The binder covered a mostly helical surface of a bacterial superoxide dismutase. It offered hydrophobic side chains, including leucines, a phenylalanine and a tryptophan, among charged residues and exposed loops.

Target sequence: MNKKETRKAQESKLDEALEESFPASDPPSVSVPAPAEPATAAKAPAFRHEYRVRHELRPKGLADIGEEQIAQHWTLYEGYVKNVNLLNEKLQALSGKGDFGPEFAELKRRVGFEYDGMILHERYFGVLKAGQRPLGDDAELTKLLKKSFGGFRNWLEEYKAMGAMRGVGWVILYYDPFERVLTNHWIGLHEDGHPAGFAPILVMDVWEHAYMIDGGVDGRAAYVEAFIKNVDWPQVERTLAESRRLAPSAGLHETRK

Starting binder, an 86-residue minibinder: GPTAAELGFRTRAVLALMQRAQTELQRLREDGDPSPAERERVRRLARRAARDIKALIEDYERSGHIMPAIPEPMLRFRERAEAALA

A model of the two together, with the target as the first chain:
Amino acid sequence: MNKKETRKAQESKLDEALEESFPASDPPSVSVPAPAEPATAAKAPAFRHEYRVRHELRPKGLADIGEEQIAQHWTLYEGYVKNVNLLNEKLQALSGKGDFGPEFAELKRRVGFEYDGMILHERYFGVLKAGQRPLGDDAELTKLLKKSFGGFRNWLEEYKAMGAMRGVGWVILYYDPFERVLTNHWIGLHEDGHPAGFAPILVMDVWEHAYMIDGGVDGRAAYVEAFIKNVDWPQVERTLAESRRLAPSAGLHETRK
Amino acid sequence: GPTAAELGFRTRAVLALMQRAQTELQRLREDGDPSPAERERVRRLARRAARDIKALIEDYERSGHIMPAIPEPMLRFRERAEAALA
């Protein structure tokens, strides 16, 4: 029995299927100008948030994660912020004209990718800080890791093993507000696999762009060790505390049972 | 010219192809001494990904549609794969 040959055959079939995926839509000719009047805001949504690059999150002086690696990675993050704002602006314009056709649908799908790209990079950079100490034995996070995984070492072993998984995405430690425990999840690309209602508290980027400058194609394992070395545990503690404070505390949780 | 929807489908296809090619490269590097045929298969995936992402970028630039944020290593994947398989 040869699972490698079967797996390779399945991957070859997937490759062929991907080659056959093409857009079916024709370009719309929807640029017909509306009359200049009325120029009122009646067509705009009531809410429109403009995101900013959060420069305060940029880490400096990390151990074993180089400044050039951070700089290139930061430039990508800036791109996600820019794109979320541009997409929201374009979607607002389409919505204001009542244009909910294929372009609106595609841009609506794409904003999820760009938004998660932005938010996950903020969570990633914001948990990195030079000169970190180990997580304390009495920390609330330590107690929850013991409850959820049997201890910090058990959790870390699983988390690092997930960081070594083949693929492109993220390894995220979540707070589950329904069972009040912690869980690890793999997220494909930026948007695939987030458990609904869970709060991300430790976000590790394992896209190649997180380590390629430092370590090349073989650099992921060393990068995962470097990530752990630079975790700002006080920040993770604050994020956990905020997540627990915002979680349902009574009534709603009880009626689920 | 291509529509936002057509470019969007092509973007998702290129990302999937890149994910596949990166996973295959990683597998070959981990599994010891891959055969010439296995090396060539990954080289073909890398060349196809490079061709498709180049064409995608050119069409986004020509169309004026909003280009997705593309990580620098994806733009250089063919070169990285050739170096890793040398």

The binder's first helix ran from the target's Glu103 and Glu106, past Phe113 and Leu189, to Arg166. A binder loop crossed the target's Asn83 and Arg110, and the third helix lay against its Glu208 and Met212. All structures and outcomes here were computed, and none was measured. Every edit was to the binder, and each variant was compared with the baseline, the best design up to that point.

## Variant 1: position 41

Arg41 to His left predicted binding about the same. Neither side chain at this second-helix position kept up a contact with the target, so the interface apparently had little use for the arginine's charge or reach. The starting design remained the baseline.

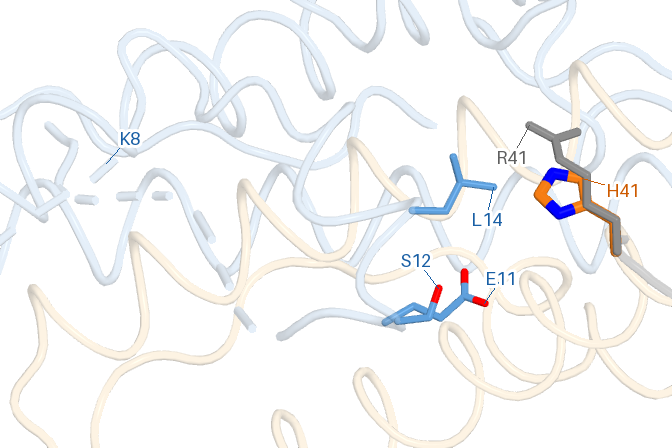
Arg41 to His near the target's Lys8, Glu11, Ser12 and Leu14, with the old side chain gray, the new one orange and target residues blue. Only one of the repeated predictions is pictured each time, with dashes for its possible hydrogen bonds; some don't hold up in repeat predictions, and the text doesn't count them.

## Variant 2: positions 6, 24, 27 and 77

Glu6 to Asp, Glu24 to Ile, Arg27 to Tyr and Phe77 to Val made a far poorer predicted binder. Tyr27 still lay against the target's Arg166, without the former clash of positive charges, and Ile24 found the target's Leu14. However, Val77 lost the phenylalanine's light touch on the target's Glu208, the binder moved, and its Ala84 left the target's Val217. Position 6 stayed off the interface. No single edit could be blamed, and none was kept.

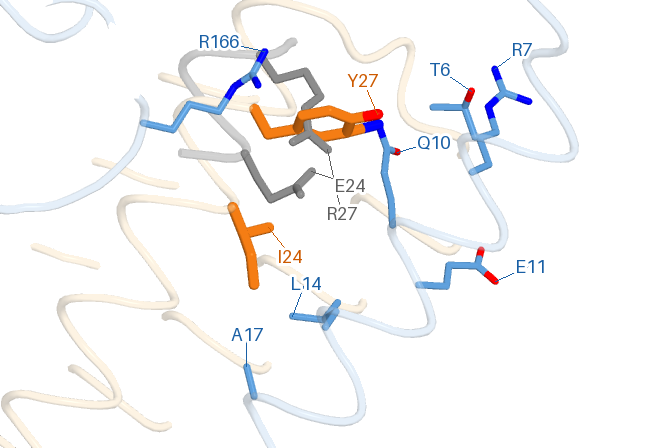
Arg27 to Tyr and Glu24 to Ile, with target residues including Glu11, Leu14 and Arg166.

## Variant 3: positions 6, 7 and 68

With Glu6 to Phe, Leu7 to Pro and Pro68 to Ser, the design was a much poorer predicted binder, and it was dropped. The model could no longer place it reliably. Of the original residues, only Pro68 had contacted the target, at Arg110. Serine may have loosened that loop, or the new proline may have disrupted the first helix.

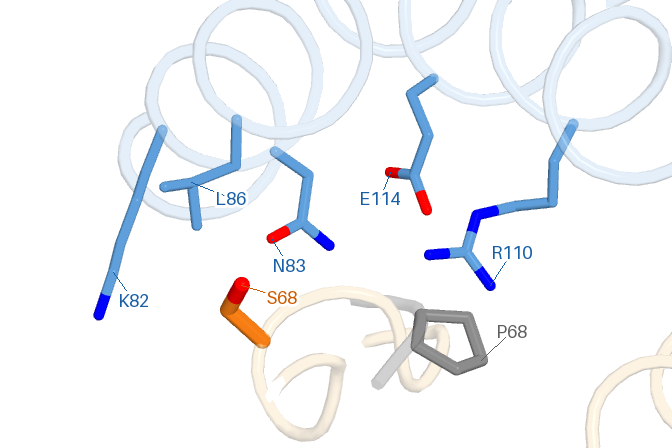
Pro68 to Ser, laid onto the baseline's pose, near the target's Asn83, Arg110 and Glu114.

## Variant 4: position 15

Leu15 to Phe was neither a better nor a poorer predicted binder to any clear degree. The binder shifted, but the ring met the same target residues as the leucine, Phe113 and Leu189. This hydrophobic patch seemed to accept a larger side chain without rewarding it. The baseline kept leucine.

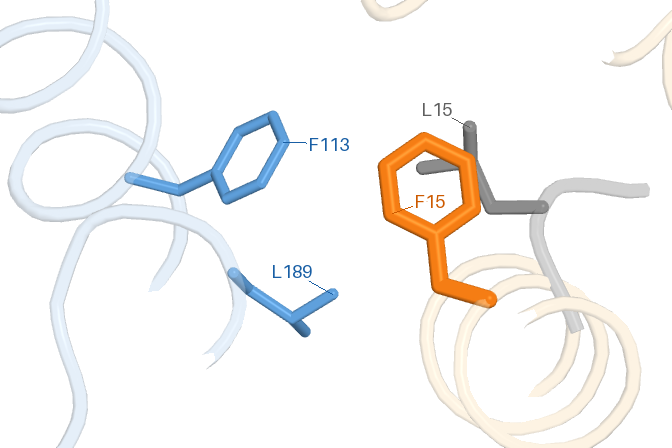
Leu15 to Phe beside the target's Phe113 and Leu189.

## Variant 5: positions 15, 22 and 68

A far poorer predicted binder came from Leu15 to Met, Gln22 to Leu and Pro68 to Arg. It had no dependable placement and was discarded. Methionine preserved the hydrophobic character of position 15, but Leu22 removed a polar group beside the target's Val168 and Glu208, and Arg68 put a positive charge where proline had met the target's Arg110. Either change could have contributed.

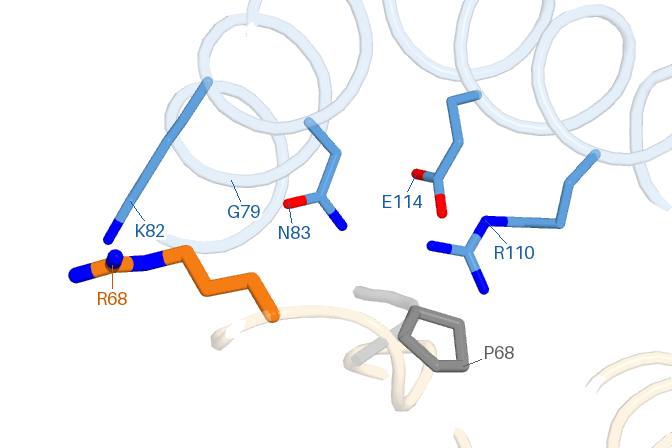
Pro68 to Arg, laid onto the baseline's pose, near the target's Lys82, Arg110 and Glu114.

## Variant 6: position 15

Leu15 to Glu alone produced a far poorer predicted binder, with no trustworthy position on the target. Burying a carboxylate against the target's Phe113 and Leu189 would mean stripping away its water with little in return. Since phenylalanine had been tolerated, hydrophobicity probably mattered more here than exact shape. Leucine stayed.

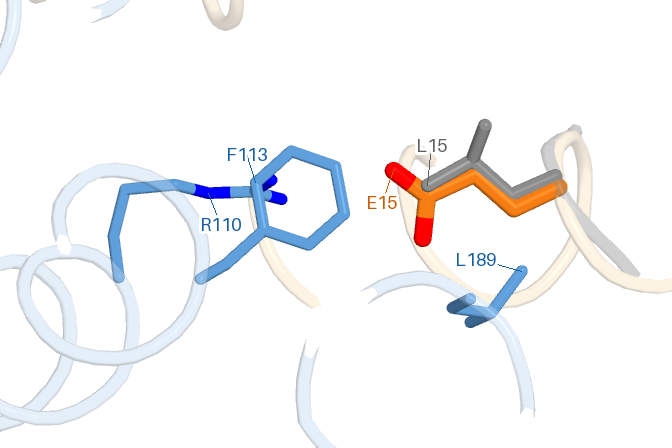
Leu15 to Glu with the target's Arg110, Phe113 and Leu189.

## Variant 7: positions 4, 33, 67 and 71

The combination of Ala4 to Leu, Asp33 to Gly, Met67 to Asp and Pro71 to Leu was a much poorer predicted binder. In the baseline, Ala4 had touched the target's Glu103, the backbone of Met67 had hydrogen-bonded to its Asn83, and Pro71 had nestled against its Leu76, Trp207 and His209. Asp33 had lain outside the interface. The variant's placement was too uncertain to show which change did the damage, and it was set aside.

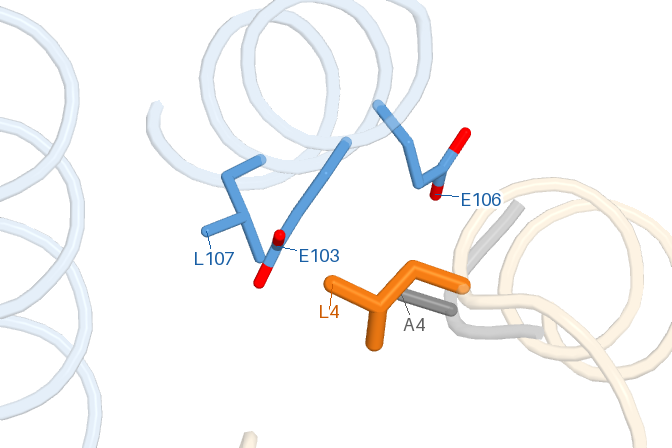
Ala4 to Leu near the target's Glu103, Glu106 and Leu107.

## Variant 8: positions 6, 8, 10 and 60

Glu6 to Asp, Gly8 to Met, Arg10 to Met and Tyr60 to Glu gave a far poorer predicted binder, which was not kept. No reliable complex emerged. Positions 6 and 10 had made no lasting contact, while Gly8 had grazed the target's Glu106 and Tyr60 its Arg110. Methionine might have crowded the space left by glycine, or losing the tyrosine might have unsettled the binder's fold.

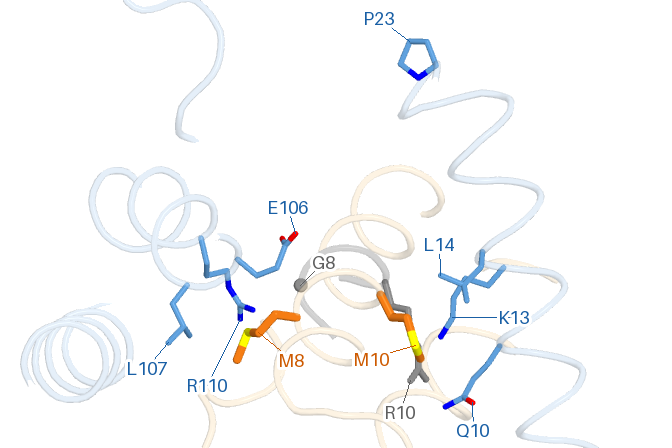
Gly8 to Met and Arg10 to Met, with target residues including Glu106, Leu107 and Arg110.

## Variant 9: positions 24, 26, 65 and 80

The variant carrying Glu24 to Lys, Gln26 to Asp, His65 to Lys and Arg80 to Asn was a poorer predicted binder. Asp26 stayed against the target's Arg166 and added a hydrogen bond to the backbone of its Gly167. Asn80 still met the target's Met212 but gave up the salt bridge to Glu208. Neither lysine engaged the target. As the binder resettled, its Ala69 backbone bonded to the target's Glu114 and its Pro73 moved from the target's Met212 to Glu208. These mixed changes pointed to no single cause, and the baseline stood.

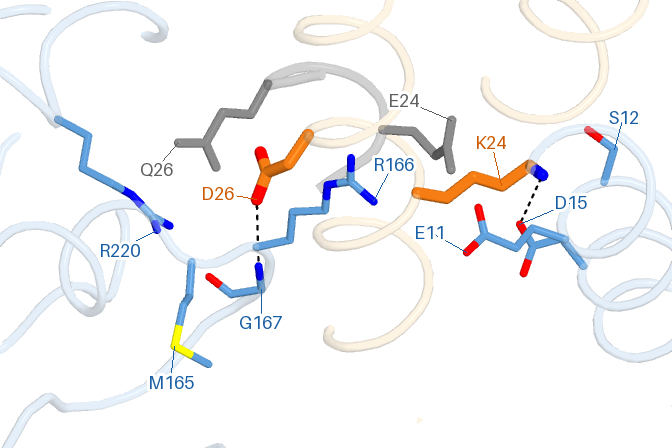
Gln26 to Asp and Glu24 to Lys, with target residues including Glu11, Arg166, Gly167 and Arg220.

## Variant 10: position 80

Arg80 to Tyr yielded a better predicted binder and became the baseline. The tyrosine kept the contact with the target's Met212 and gave up the bridge to Glu208, so that charge pair was dispensable. A broad ring may suit the methionine surface better than a flexible, charged chain.

The binder also shifted, which may have contributed. Its Ile66 and the backbone of Met67 engaged the target's Arg110 as Pro68 left it. Its Ala69 reached the target's Gly79, while Pro71 parted from the target's Trp207.

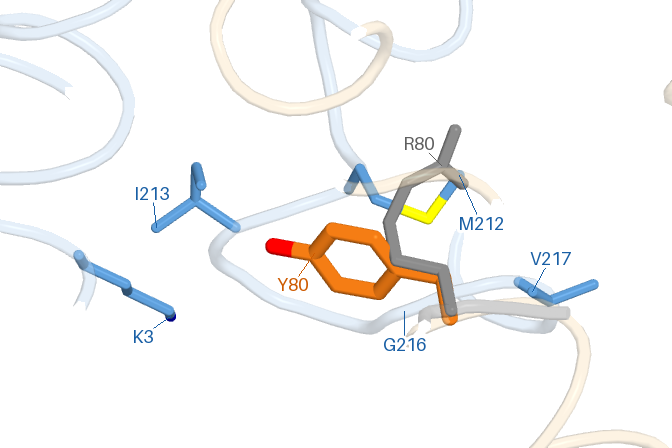
Arg80 to Tyr, with the old binder laid onto the new pose, near the target's Met212, Ile213 and Val217.

## Variant 11: positions 4, 29, 67 and 71

Together, Ala4 to Leu, Arg29 to Val, Met67 to Ala and Pro71 to Ser made a better predicted binder. Leu4 rested against the target's Glu103, Glu106 and Leu107, where alanine had only skimmed the glutamates. Val29 lost the salt bridge to the target's Asp218. Ala67 kept the backbone bond to the target's Asn83, though not to Arg110, and Ser71 gave up the proline's contacts with the target's Leu76 and His209. In the shifted complex, the binder's Gln26 gained a hydrogen bond to the target's Arg220.

Leucine's fuller fit was a plausible benefit, but it had also appeared in variant 7 and was never tested alone. All four edits were carried forward.

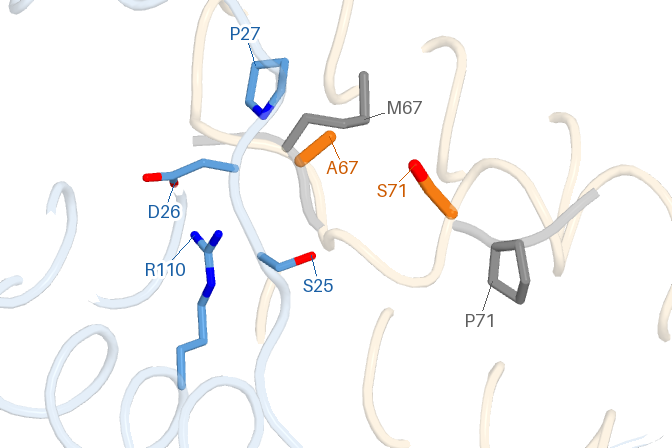
Met67 to Ala and Pro71 to Ser, with the old binder laid onto the new pose, near the target's Ser25, Asp26, Pro27 and Arg110.

## Variant 12: positions 13, 38, 41 and 69

Ala13 to Leu, Glu38 to Tyr, Arg41 to Asn and Ala69 to Leu resulted in a poorer predicted binder, so the baseline held. Only position 69 touched the target, where leucine added Leu76 to alanine's contacts with Gly79 and the target's Tyr80. The binder moved, and its Ser71 bonded to the target's Glu208, but its Ile70 lost the target's Leu76 and Trp207, and its Glu30 came away from the target's Arg166. The bulkier Leu69 may have displaced its neighbor from a useful hydrophobic site.

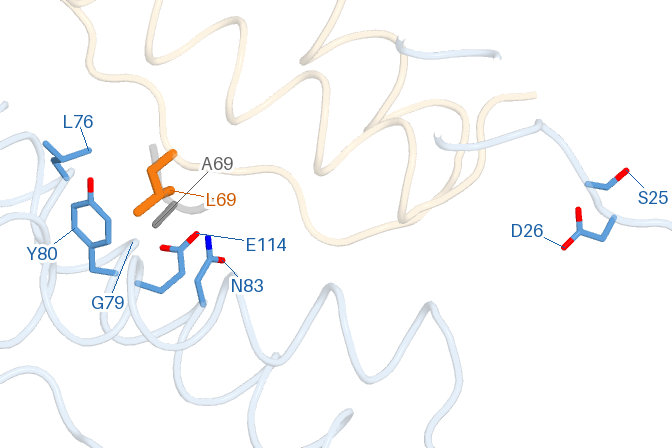
Ala69 to Leu, with target residues including Leu76, Gly79, Tyr80 and Asn83.

## Variant 13: positions 16, 17, 27 and 80

A much poorer predicted binder followed from Ala16 to Ile, Leu17 to Phe, Arg27 to Gly and Tyr80 to Leu. Positions 16 and 17 remained off the target. Gly27 scarcely reached the target's Arg166, and glycine also tends to weaken helices. Leu80 met only the target's Met212, whereas tyrosine had by now spread across Glu208 and Val217 too. The binder's Ile70 again left the target's Leu76 and Trp207. Reduced coverage at several sites was a likely explanation, and the edits were dropped.

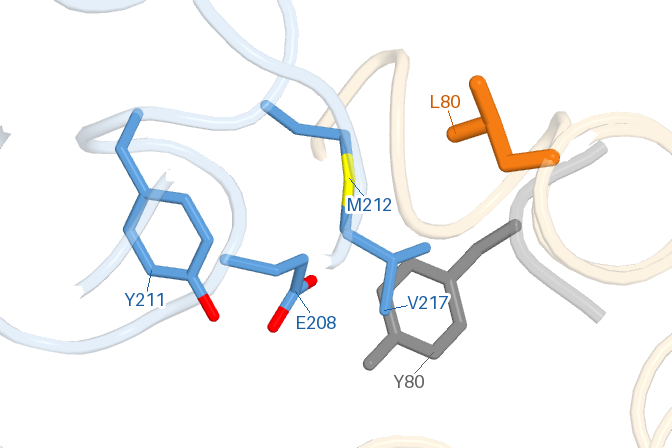
Tyr80 to Leu with the target's Glu208, Tyr211, Met212 and Val217.

## Variant 14: positions 26, 60, 66 and 84

With Gln26 to Leu, Tyr60 to Phe, Ile66 to Lys and Ala84 to Thr, the design became a far poorer predicted binder. Leucine could not reproduce the glutamine's hydrogen bonds to the target's Gly167 backbone and Arg220. Lys66 kept its backbone bond to the target's Arg110 but brought a positive charge near the target's Lys82. Phe60 brushed that same arginine as tyrosine had, and Thr84 sat more fully against the target's Val217. The lost bonds and charge repulsion probably outweighed that gain. The baseline was unchanged.

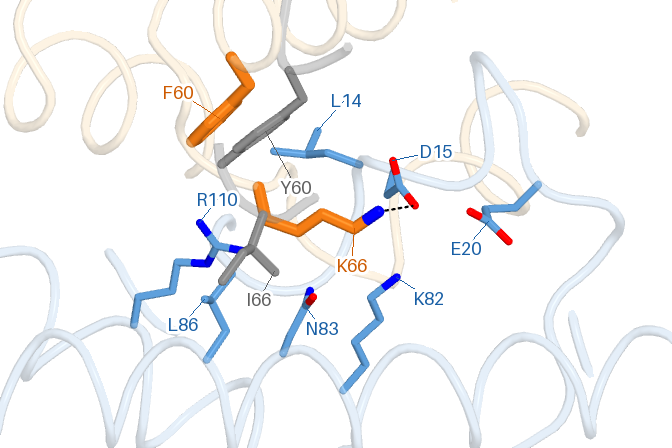
Ile66 to Lys and Tyr60 to Phe, with target residues including Lys82, Leu86 and Arg110.

## Variant 15: positions 18, 19 and 73

Met18 to His, Gln19 to Asn and Pro73 to Gln gave a better predicted binder, the new baseline. His18 exchanged methionine's contact with the target's Trp207 for a hydrogen bond to Glu208. The shorter Asn19 stayed against the target's Val168 and Leu189 and added a bond to the Val168 backbone. Gln73 touched the target's Leu76, as proline had. Elsewhere, the binder's Tyr60 bonded to the target's Arg110, and its Ile66 settled against the target's Asn83 and Leu87. Well-placed polar groups may explain the gain, though the edits were not separated.

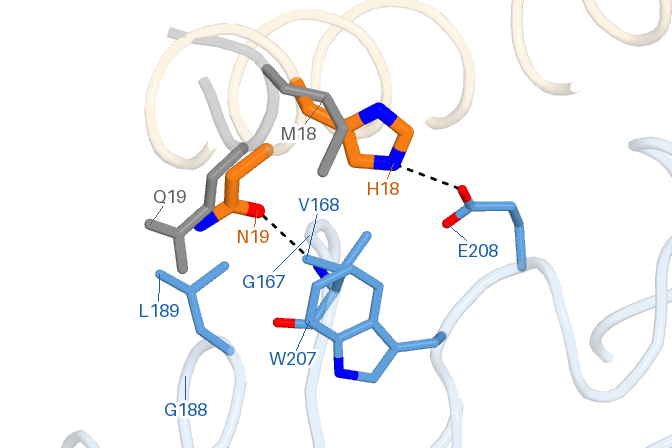
Gln19 to Asn and Met18 to His, with target residues including Val168, Leu189, Trp207 and Glu208.

## Variant 16: position 26

Gln26 to Glu was about as good a predicted binder as the baseline. Glutamate retained the contacts with the target's Arg166 and Gly167, formed a salt bridge with Arg220 and added a hydrogen bond to Tyr211. Meanwhile, the binder's Asn19 lost the target's Leu189 and its Ile66 lost the target's Asn83. Those losses, or the cost of shielding a charge from water, may have offset the new bonds. Glutamine was retained.

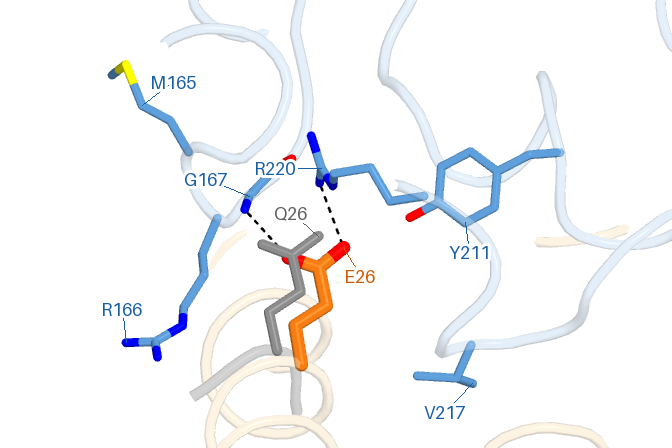
Gln26 to Glu, with target residues including Arg166, Gly167, Tyr211 and Arg220.

## What the target wants

The best design was variant 15, which also carried the edits of variants 10 and 11. It was a far better predicted binder than the start, with a confidently modelled interface.

Final sequence: GPTLAELGFRTRAVLALHNRAQTELQRLVEDGDPSPAERERVRRLARRAARDIKALIEDYERSGHIAPAISEQMLRFREYAEAALA

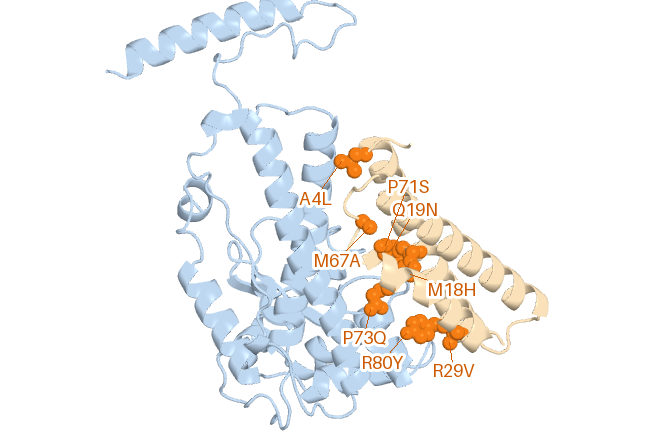
The final complex, with the target pale blue, the binder pale orange and side chains that differ from the start as orange spheres.

The predictions favored a hydrophobic side chain at binder position 15, against the target's Phe113, and tyrosine at 80, against its Met212. These preferences had the support of single edits. The final model also placed Leu4 against the target's Leu107, Ile66 against its Leu86 and Leu87, and Ile70 against its Leu76, Phe113 and Trp207.

Around these anchors, the predictions favored polar partners: His18 for the target's Glu208, Asn19 for its Val168 backbone, and glutamine or glutamate at 26 for its Gly167 and Arg220. In the final model, the binder's Arg12 paired with the target's Glu106, and its Glu30 and Asp31 with the target's Arg166. The binder's loop bonded through its backbone to the target's Asn83, Arg110 and Glu114.

The clearest thing to avoid was a negative charge at position 15. Combined edits also cautioned against positive charges at 66 or 68, bulk at 69, leucine at 26, and proline or glycine introduced into the first helix. Salt bridges alone were a poor guide, since removing one accompanied better predicted binding and adding one made no clear difference.